A nanobody against D,D-heptose 1,7-bisphosphate phosphatase

An isoleucine on one of the target's helices lay ringed by nanobody residues, offering them both a greasy side chain and a backbone free to hydrogen-bond. The target was D,D-heptose 1,7-bisphosphate phosphatase from the Bacteroidota/Chlorobiota group. All structures and outcomes here were computed, not measured, so they only predict binding.

Target sequence: MPDNKAIFFDRDGIINYRIVGGYVESKHQFKFIPDFFDLFYLIKKIGYLAIIISNQQGVGKGILSLEDLEQIHSYMQKRLIDIFGFGFDDIYYCTDLTGSGSFRRKPNHGMLLEAIEKWNIDPKSSYMIGDSLTDVIAGKKAGTKTILINHYLTEKPVEADYLFKNLYQVADFLI

Starting nanobody: EVQLVESGGGLVQAGGSLRLSCVASGIGADLEVVAWYRQPPGNERDWVATIIQRSTAYADSVKGRFTVSRDNAKNTLYLQMNSLEPEDTATYYCWDALKDIWGQGTLVTVSS

Predicted structure:
């Protein structure tokens, strides 16, 4: 029987600000969204695993190396550990290109299934949080509850279970 | 540029209390995500507590004894230290985690 619950996070647009028209290529471009910190602390305190599920086709396009991506993730983890004494429990990324037929690349759910198996996670007790329908569809396919973050939408898309404007509202919801 | 200045350190007997202050000044000074660290003599810096907008986190070694609070009008963070023990002897630093800026530190000495 699965005995863990998780919050699955998209990275860009949820943990860190997106680069408009581009990719985060170095730690110097990685800027945390401040809303993330209270949510991250809350979910760890109340017993969720925190896991990243991220499409990173910039690596597949050759815009940044795999080493660059690993350095960005190491920087992120070190900052979180320095702030809280803990970081994400795991990080999954897919470098496959759009249109490649990849099972791992969102909106497919291969990365979520890898994490669910590795960590013995109950998807029905877990959430996928993202800022695009790609995230929501992947979470739904994996059997998680789904949260869409969008500042401007006033009506929940049918594909999402919940719609919030920011991560403070997610924190309020999960209490 | 932003500067952080700690104060309130000193000599105190075991079982006593001290309140440390961390004042942020300069253009863009705020205290969105701030941590207290301490460096015991001859040792590395250890995490003590973090304060964010809605939550505070504490190291196990100080839970129940130390309390972080803030006064946003003064751009000041406080560390209230109660039931002090000799092992709390250290230089205490505040750290703005988003700007990666450290204060100069304030020495706390707890005598037995």
């Amino acid at each position: 029987m699965p005995d863990n619950k998780a919050i699955f996070f998209d990275r860009d647009g949820i943990i860190n600000y997106r680069i408009v028209g581009g990719y985060v290529e170095s730690k110097h471009q990685f800027k945390f969204i401040p809303d993330f910190f209270d949510l991250f602390y809350l979910i760890k305190k109340i017993g969720y695993l925190a896991i990243i599920i991220s499409n990173q086709q910039g690596v597949g396009k050759g815009i940044l190396s795999l080493e660059d991506l690993e350095q960005i993730h190491s920087y992120m983890q070190k900052r979180l550990i320095d702030i809280f004494g803990f970081g994400f429990d795991d990080i999954y990324y897919c470098t496959d290109l759009t249109g490649s037929g990849s099972f791992r690349r969102k909106p497919n759910h291969g990365m979520l299934l890898e994490a669910i198996e590795k960590w013995n996670i109950d998807p029905k007790s877990s959430y996928m949080i993202g800022d695009s329908l790609t995230d929501v569809i992947a979470g739904k396919k994996a059997g998680t509850k789904t949260i869409l973050i969008n500042h401007y939408l006033t009506e929940k898309p049918v594909e999402a279970d919940y719609l919030f404007k920011n991560l403070y509202q997610v924190a309020d919801f999960l209490i | 540029e932003v500067q952080l200045v700690e104060s309130g350190g000193g000599l105190v007997q075991a079982g006593g209390s001290l309140r440390l202050s961390c004042v942020a000044s300069g253009i863009g000074a705020d205290l969105e995500v701030v941590a207290w660290y301490r460096q015991p003599p001859g040792n590395e810096r250890d995490w003590v507590a973090t304060i964010i907008q809605r939550s505070t986190a504490y190291a196990d070694s100080v839970k129940g004894r130390f309390t972080v609070s803030r006064d946003n009008a003064k751009n000041t963070l406080y560390l209230q230290m109660n039931s002090l023990e000799p092992e709390d002897t250290a230089t205490y630093y505040c750290w703005d985690a988003l700007k990666d800026i450290w204060g100069q530190g304030t020495l706390v000495t707890v005598s037995s």

Numbering runs sequentially along each chain, not by an antibody scheme. The isoleucine was the target's Ile83, which shared a mostly helical surface with the aromatic Phe37, Tyr41, Phe84 and Tyr168 and the charged Asp38, Arg79, Asp82 and Asp172. The binder met this surface with CDR2, CDR3, a little of CDR1 and part of its framework. Every substitution was made in the binder, and each trial was compared with its parent, the best design up to that point.

Trial 1. Q53R replaced a CDR2 glutamine that only grazed the target's Asp38 and Tyr168. The modelled interface improved greatly, and the variant became the parent. Arg53 lay against Tyr168 and hydrogen-bonded to it, while the binder's Trp47 lost its contacts with Ile83 and Phe84. Arginine's reach and flat, hydrogen-donating tip probably suited the tyrosine better than the shorter amide had.

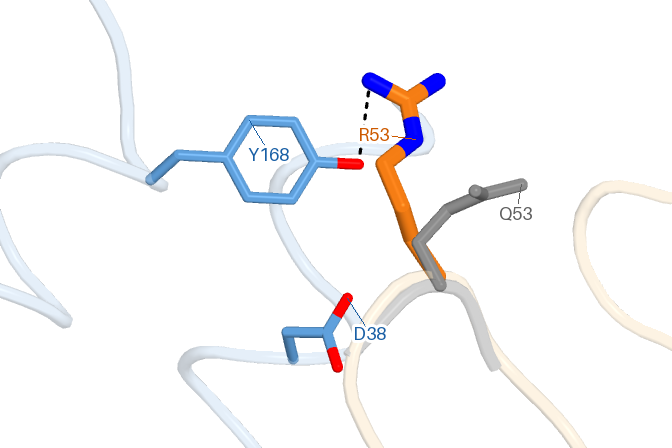
Q53R beside the target's Asp38 and Tyr168, with the old side chain gray, the new one orange and target residues blue. Throughout, dashed lines are the polar contacts of just the one model drawn; the discussion ignores those that don't recur across predictions.

Trial 2. T50V/L98D changed a CDR2 threonine hydrogen-bonded to the backbone of the target's Ile83 and a CDR3 leucine resting on its Phe32 and Phe37. The pair was predicted to be strongly deleterious, and the complex could not be modelled with confidence. Valine lacks threonine's hydroxyl, and aspartate would bring a charge against aromatic rings; either could have been responsible.

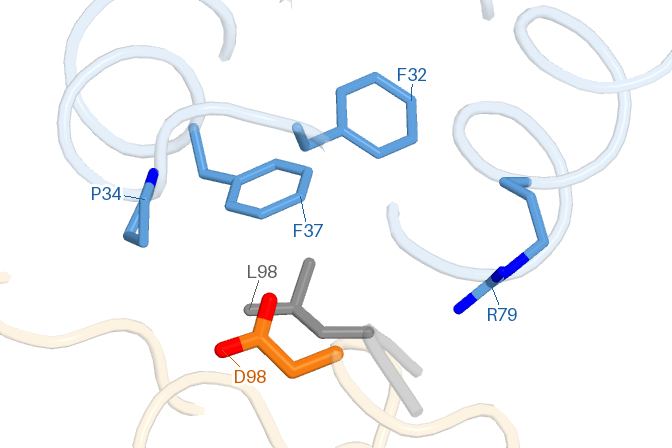
L98D with the target's Phe32, Pro34, Phe37 and Arg79.

Trial 3. R53L/W95Y exchanged the arginine at the target's Tyr168 and a CDR3 tryptophan that covered its Arg79, Asp82 and Ile83. The modelled interface deteriorated sharply, leaving no reliable binding geometry. Leucine could not repeat the arginine's side-chain hydrogen bond and tyrosine offered a smaller ring, but their effects were not separated.

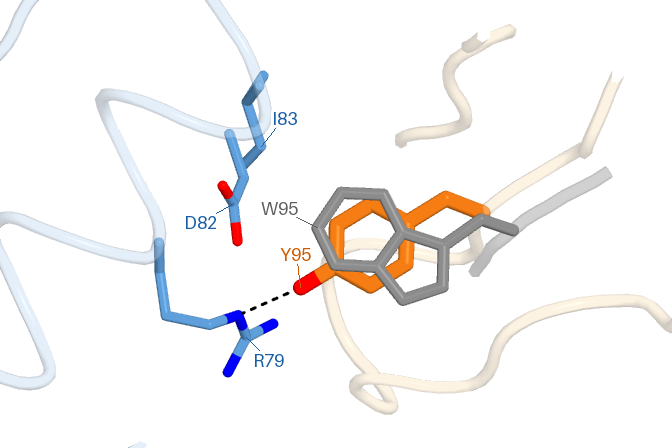
W95Y with the target's Arg79, Asp82 and Ile83.

Trial 4. S55F/A57F enlarged two CDR2 residues that touched the target's Tyr41; the serine also hydrogen-bonded to Asp38. The combination was predicted to be beneficial and was carried forward. Phe55 gave up the hydrogen bonds but spread over Asp38, Tyr41 and Leu42, Phe57 spanned Tyr41 and Phe84, and the binder's Arg54 gained a salt bridge to Asp38. Together, the rings seemed to cover a hydrophobic patch that the small residues had left open.

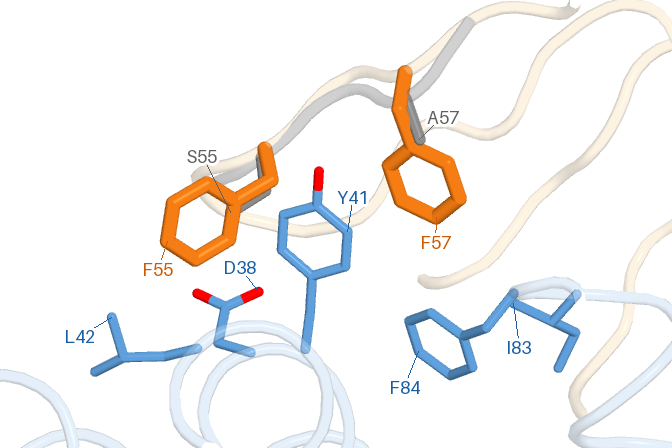
S55F/A57F with the target's Asp38, Tyr41, Leu42 and Phe84.

Trial 5. V33M/F57M put methionines in place of a CDR1 valine touching the target's Phe37 and Ile83 and the phenylalanine touching its Tyr41 and Phe84. A large deterioration of the modelled interface followed. Both methionines kept those partners, yet the binder's Thr50 lost its hydrogen bond and its Ile52 parted from Phe37 and Phe84. The long, flexible chains may have displaced their neighbours.

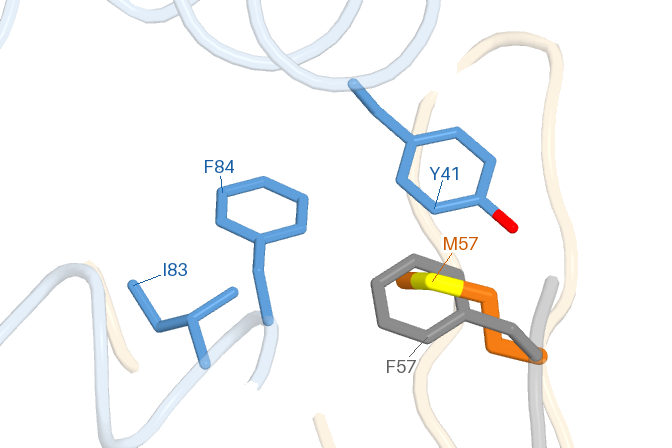
F57M with the target's Tyr41, Ile83 and Phe84.

Trial 6. T50M/A97M altered the threonine bonded to the target's Ile83 and a CDR3 alanine that touched Ile83 and hydrogen-bonded through its backbone to Arg79. The predicted effect was severely deleterious. No trustworthy placement of the binder emerged, perhaps because one or both larger side chains crowded the isoleucine, and methionine had no hydroxyl to replace the threonine's.

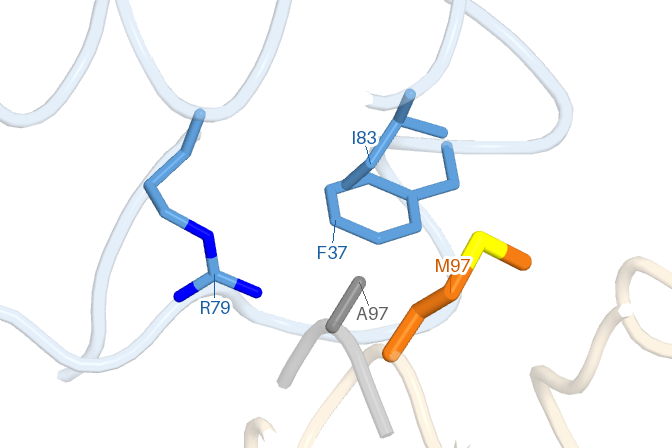
A97M with the target's Phe37, Arg79 and Ile83.

Trial 7. R54Y/F57L replaced a CDR2 arginine, which formed salt bridges with the target's Asp38 and Asp172 and touched Ile175, along with the phenylalanine on Tyr41 and Phe84. The result was predicted to be neutral, and the parent was retained. Tyr54 kept a backbone hydrogen bond to Asp38 and lay against Asp38 and Tyr168, while Leu57 reached only Tyr41. The salt bridges and the Phe84 contact were apparently dispensable here, although the tyrosine's new contact may have offset their loss.

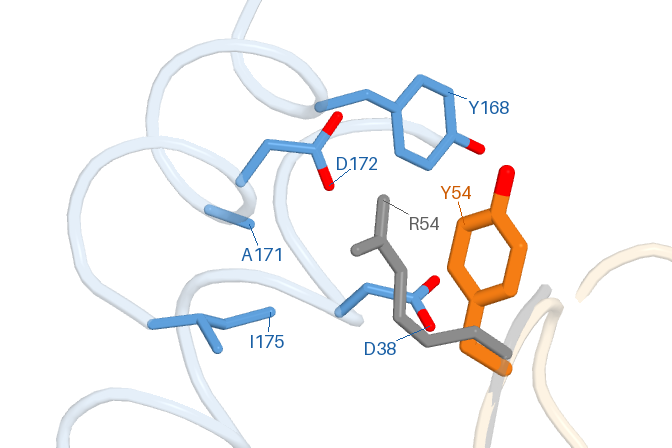
R54Y with the target's Asp38, Tyr168, Asp172 and Ile175.

Trial 8. T50K/R54S changed the threonine at the backbone of the target's Ile83 and the arginine between its Asp38 and Asp172. The modelled interface deteriorated drastically, and the binder's position became uncertain. Lysine may have forced a long, charged chain into a tight space, while serine offered neither the charge of arginine nor the surface of tyrosine.

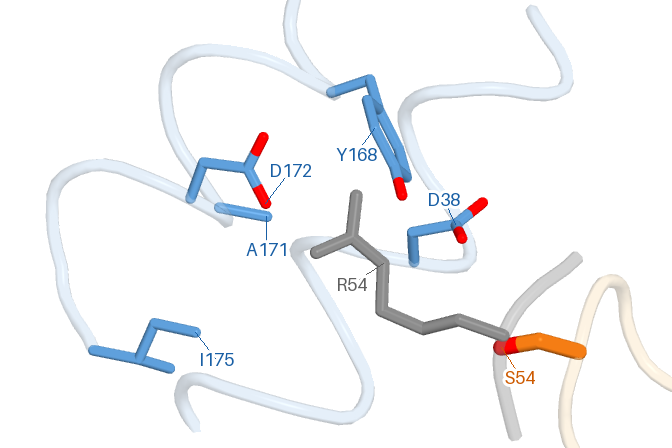
R54S with the target's Asp38, Tyr168, Asp172 and Ile175.

Trial 9. F55P/F57W exchanged both phenylalanines around the target's Tyr41, the first also touching Asp38 and Leu42 and the second Phe84. This was predicted to be highly deleterious. Pro55 met only Tyr41, whereas Trp57 kept both partners. The binder's Tyr37 and Thr50 lost their hydrogen bonds to the backbone of Asp82 and Ile83, suggesting that proline's rigidity or tryptophan's bulk had shifted the fit.

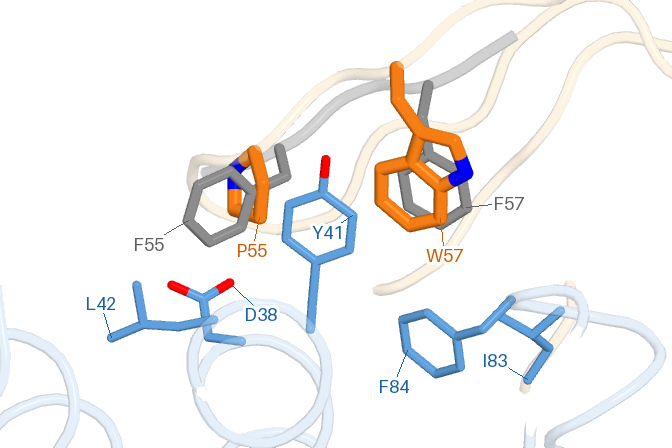
F55P/F57W with the target's Asp38, Tyr41, Leu42 and Phe84.

Trial 10. I52E/F55I replaced a CDR2 isoleucine nestled against the target's Phe37, Asp38 and Phe84, and the phenylalanine over Asp38, Tyr41 and Leu42. The modelled interface deteriorated markedly, with no dependable arrangement of the two proteins. A glutamate among rings and beside an aspartate was a plausible cause, though the lost ring at position 55 may also have mattered.

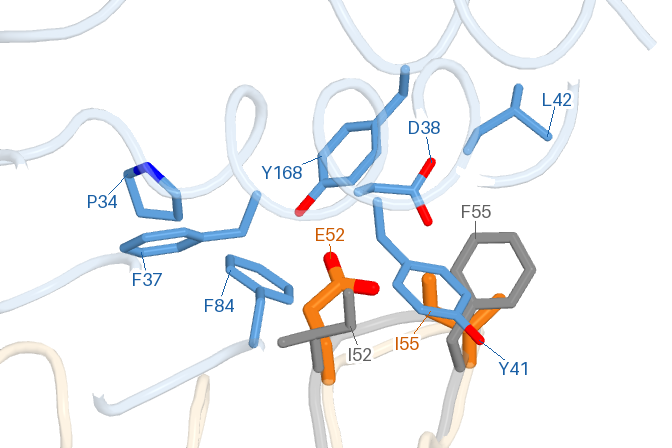
I52E/F55I with the target's Phe37, Asp38, Tyr41, Leu42 and Phe84.

Trial 11. V33A/F55W shortened the valine on the target's Phe37 and Ile83 and enlarged the ring on its Asp38, Tyr41 and Leu42. Together they were predicted to be strongly deleterious. Ala33 no longer reached Ile83. Trp55 kept its partners and added hydrogen bonds to Asp38, but the binder's Arg53 lost its own to Asp38 and Tyr168. A gap beside Ile83, a disturbed CDR2 or both may have outweighed the gain.

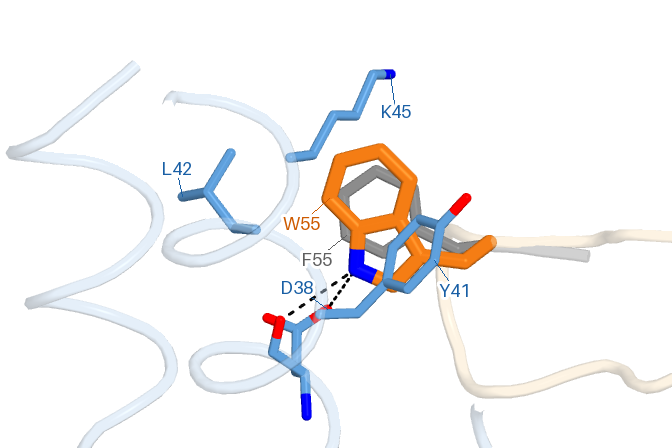
F55W with the target's Asp38, Tyr41, Leu42 and Lys45.

Trial 12. F57V/D100Y changed the phenylalanine on the target's Tyr41 and Phe84 and a CDR3 aspartate salt-bridged to its Arg79. The modelled interface deteriorated substantially. Val57 touched only Tyr41, while Tyr100 lay against Arg79 and Tyr75 and hydrogen-bonded to the latter. These new contacts presumably could not make up for the lost charge pair, the smaller residue at position 57, or both.

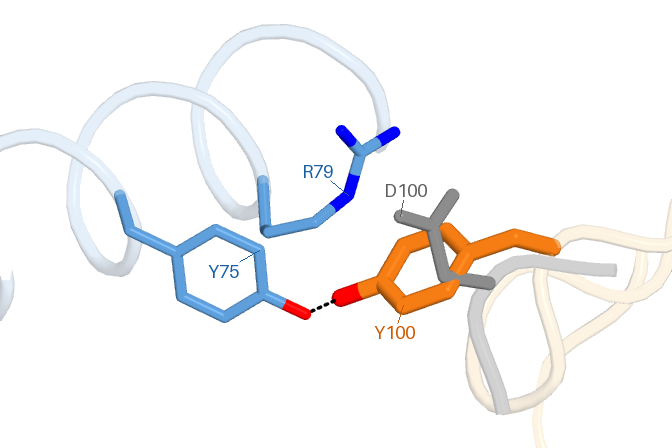
D100Y with the target's Tyr75 and Arg79.

Trial 13. T50S removed just a methyl group from the threonine bonded to the backbone of the target's Ile83. It was predicted to be deleterious. Ser50 made no lasting contact, the binder's Tyr37 lost its bond to Asp82, and its Ile52 traded Phe37 and Asp38 for Ile83. Since serine still had a hydroxyl, threonine's branch probably served to hold that group in position.

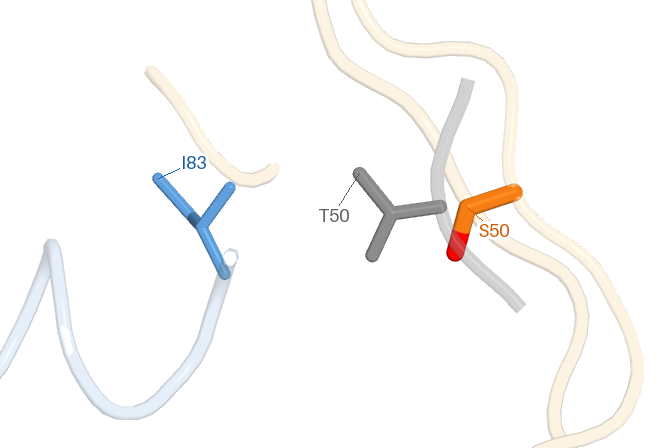
T50S beside the target's Ile83.

Trial 14. R53I/R54M replaced both CDR2 arginines, one hydrogen-bonded to the target's Tyr168 and the other paired with its Asp38 and Asp172. The modelled interface deteriorated. Both new residues kept backbone bonds to Asp38, and Met54 touched Asp38, Tyr168 and Ala171, but Ile53 left the tyrosine. In light of trials 1 and 7, losing Arg53 was the likelier cause, although this pair could not prove it.

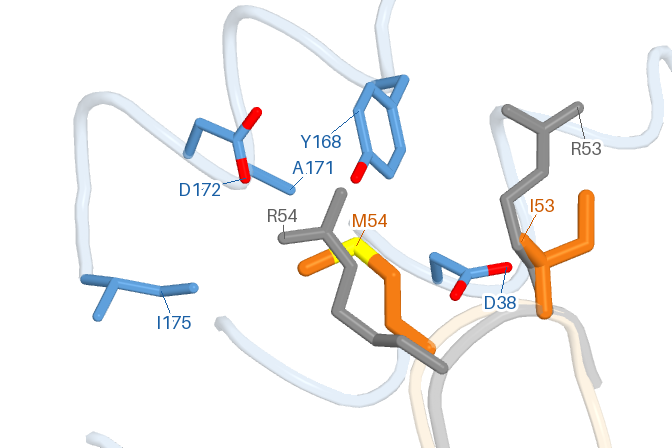
R53I/R54M with the target's Asp38, Tyr168, Ala171 and Asp172.

Trial 15. F57L/A97R altered the phenylalanine on the target's Tyr41 and Phe84 and the alanine beside its Arg79 and Ile83. The prediction was severely deleterious, and no credible complex was obtained. Leu57 had been tolerated alongside Tyr54 in trial 7, so suspicion fell mainly on Arg97, which would bring bulk and a like charge close to the target's Arg79.

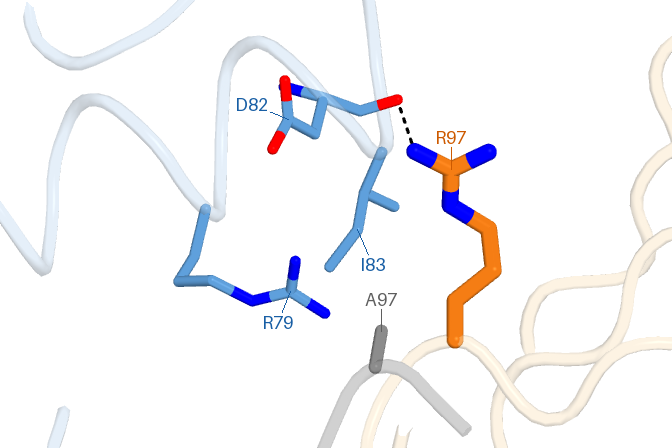
A97R with the target's Arg79, Asp82 and Ile83.

Trial 16. E32Q/I52L changed a CDR1 glutamate that scarcely reached the target's Pro34 and Tyr168, and the isoleucine against its Phe37, Asp38 and Phe84. The modelled interface improved, making this variant the parent. Gln32 settled against Pro34 and Leu52 added Tyr41 to its partners, although the binder's Arg54 lost its salt bridge to Asp38. Removing a negative charge near an acidic surface, a better-shaped side chain among the rings, or both may have helped.

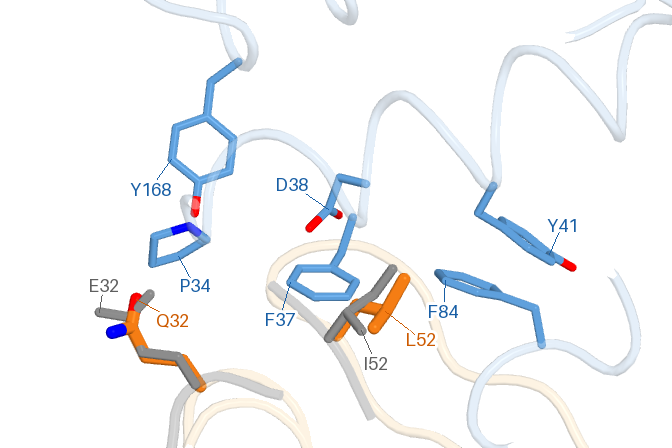
E32Q/I52L with the target's Pro34, Phe37, Asp38, Tyr41 and Phe84.

Trial 17. V33G/F57N replaced the valine on the target's Phe37 and Ile83 and the phenylalanine on its Tyr41 and Phe84. The modelled interface deteriorated steeply. Gly33 hardly met its former partners, Asn57 kept only Tyr41, and the binder's Asp100 lost its salt bridge to Arg79. Fresh contacts elsewhere apparently did not compensate for the hydrophobic surface removed.

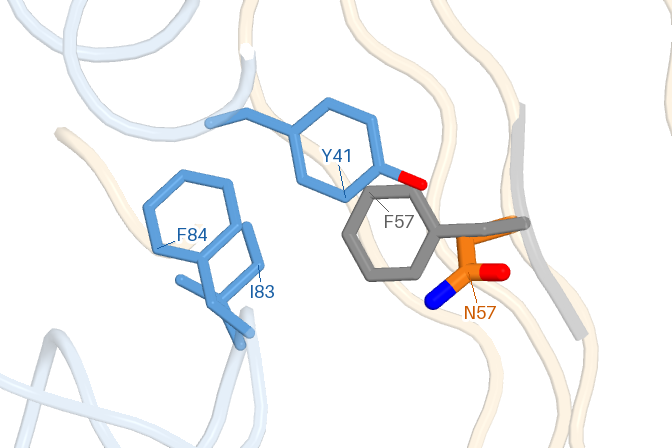
F57N with the target's Tyr41, Ile83 and Phe84.

Trial 18. F55G removed the side chain lying across the target's Asp38, Tyr41 and Leu42. It was predicted to be strongly deleterious. Gly55 made only a backbone hydrogen bond to Asp38, and the binder's Arg53 lost its own bond to that residue. This single change suggested that the ring mattered in its own right, although glycine may also have loosened the loop.

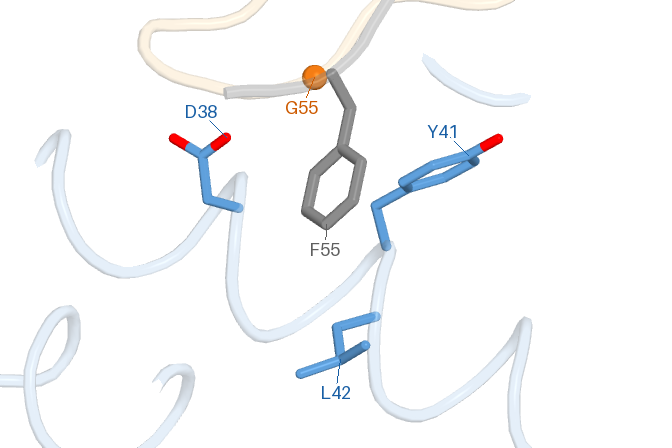
F55G with the target's Asp38, Tyr41 and Leu42.

The best design overall came from trial 16 and carried E32Q/I52L/Q53R/S55F/A57F. Its interface was modelled with confidence and was greatly improved over that of the starting nanobody.

Final nanobody: EVQLVESGGGLVQAGGSLRLSCVASGIGADLQVVAWYRQPPGNERDWVATILRRFTFYADSVKGRFTVSRDNAKNTLYLQMNSLEPEDTATYYCWDALKDIWGQGTLVTVSS

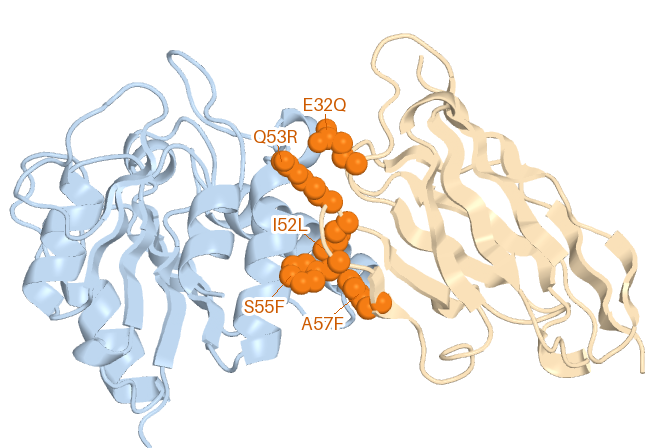
The final complex, with the target pale blue, the binder pale orange and side chains that differ from the start as orange spheres.

Around the target's Ile83, the predictions favored the binder's existing close fit: Val33, Trp95 and a small Ala97 against the isoleucine, with Thr50 and Tyr37 bonding to the backbone of Ile83 and Asp82. Even serine was a poorer choice at position 50. Nearby, they favored keeping Asp100 opposite the target's Arg79 and a hydrophobic Leu98 against its Phe32, Pro34 and Phe37.

Across the target's Phe37, Tyr41, Leu42 and Phe84, the predictions favored hydrophobic cover from Leu52, Phe55 and Phe57, with a neutral Gln32 beside Pro34. The target's Tyr168 was best served by Arg53. Positions 54 and 57 showed some latitude, accepting tyrosine and leucine together.

The changes to avoid, by these predictions, were stripping the ring from position 55, resizing the residues around Ile83, placing acids against the aromatic patch and placing a positive charge beside Arg79. The evidence was firmest for Thr50, Arg53 and Phe55, each tested by a single substitution; the other preferences were inferred from pairs or from contacts alone.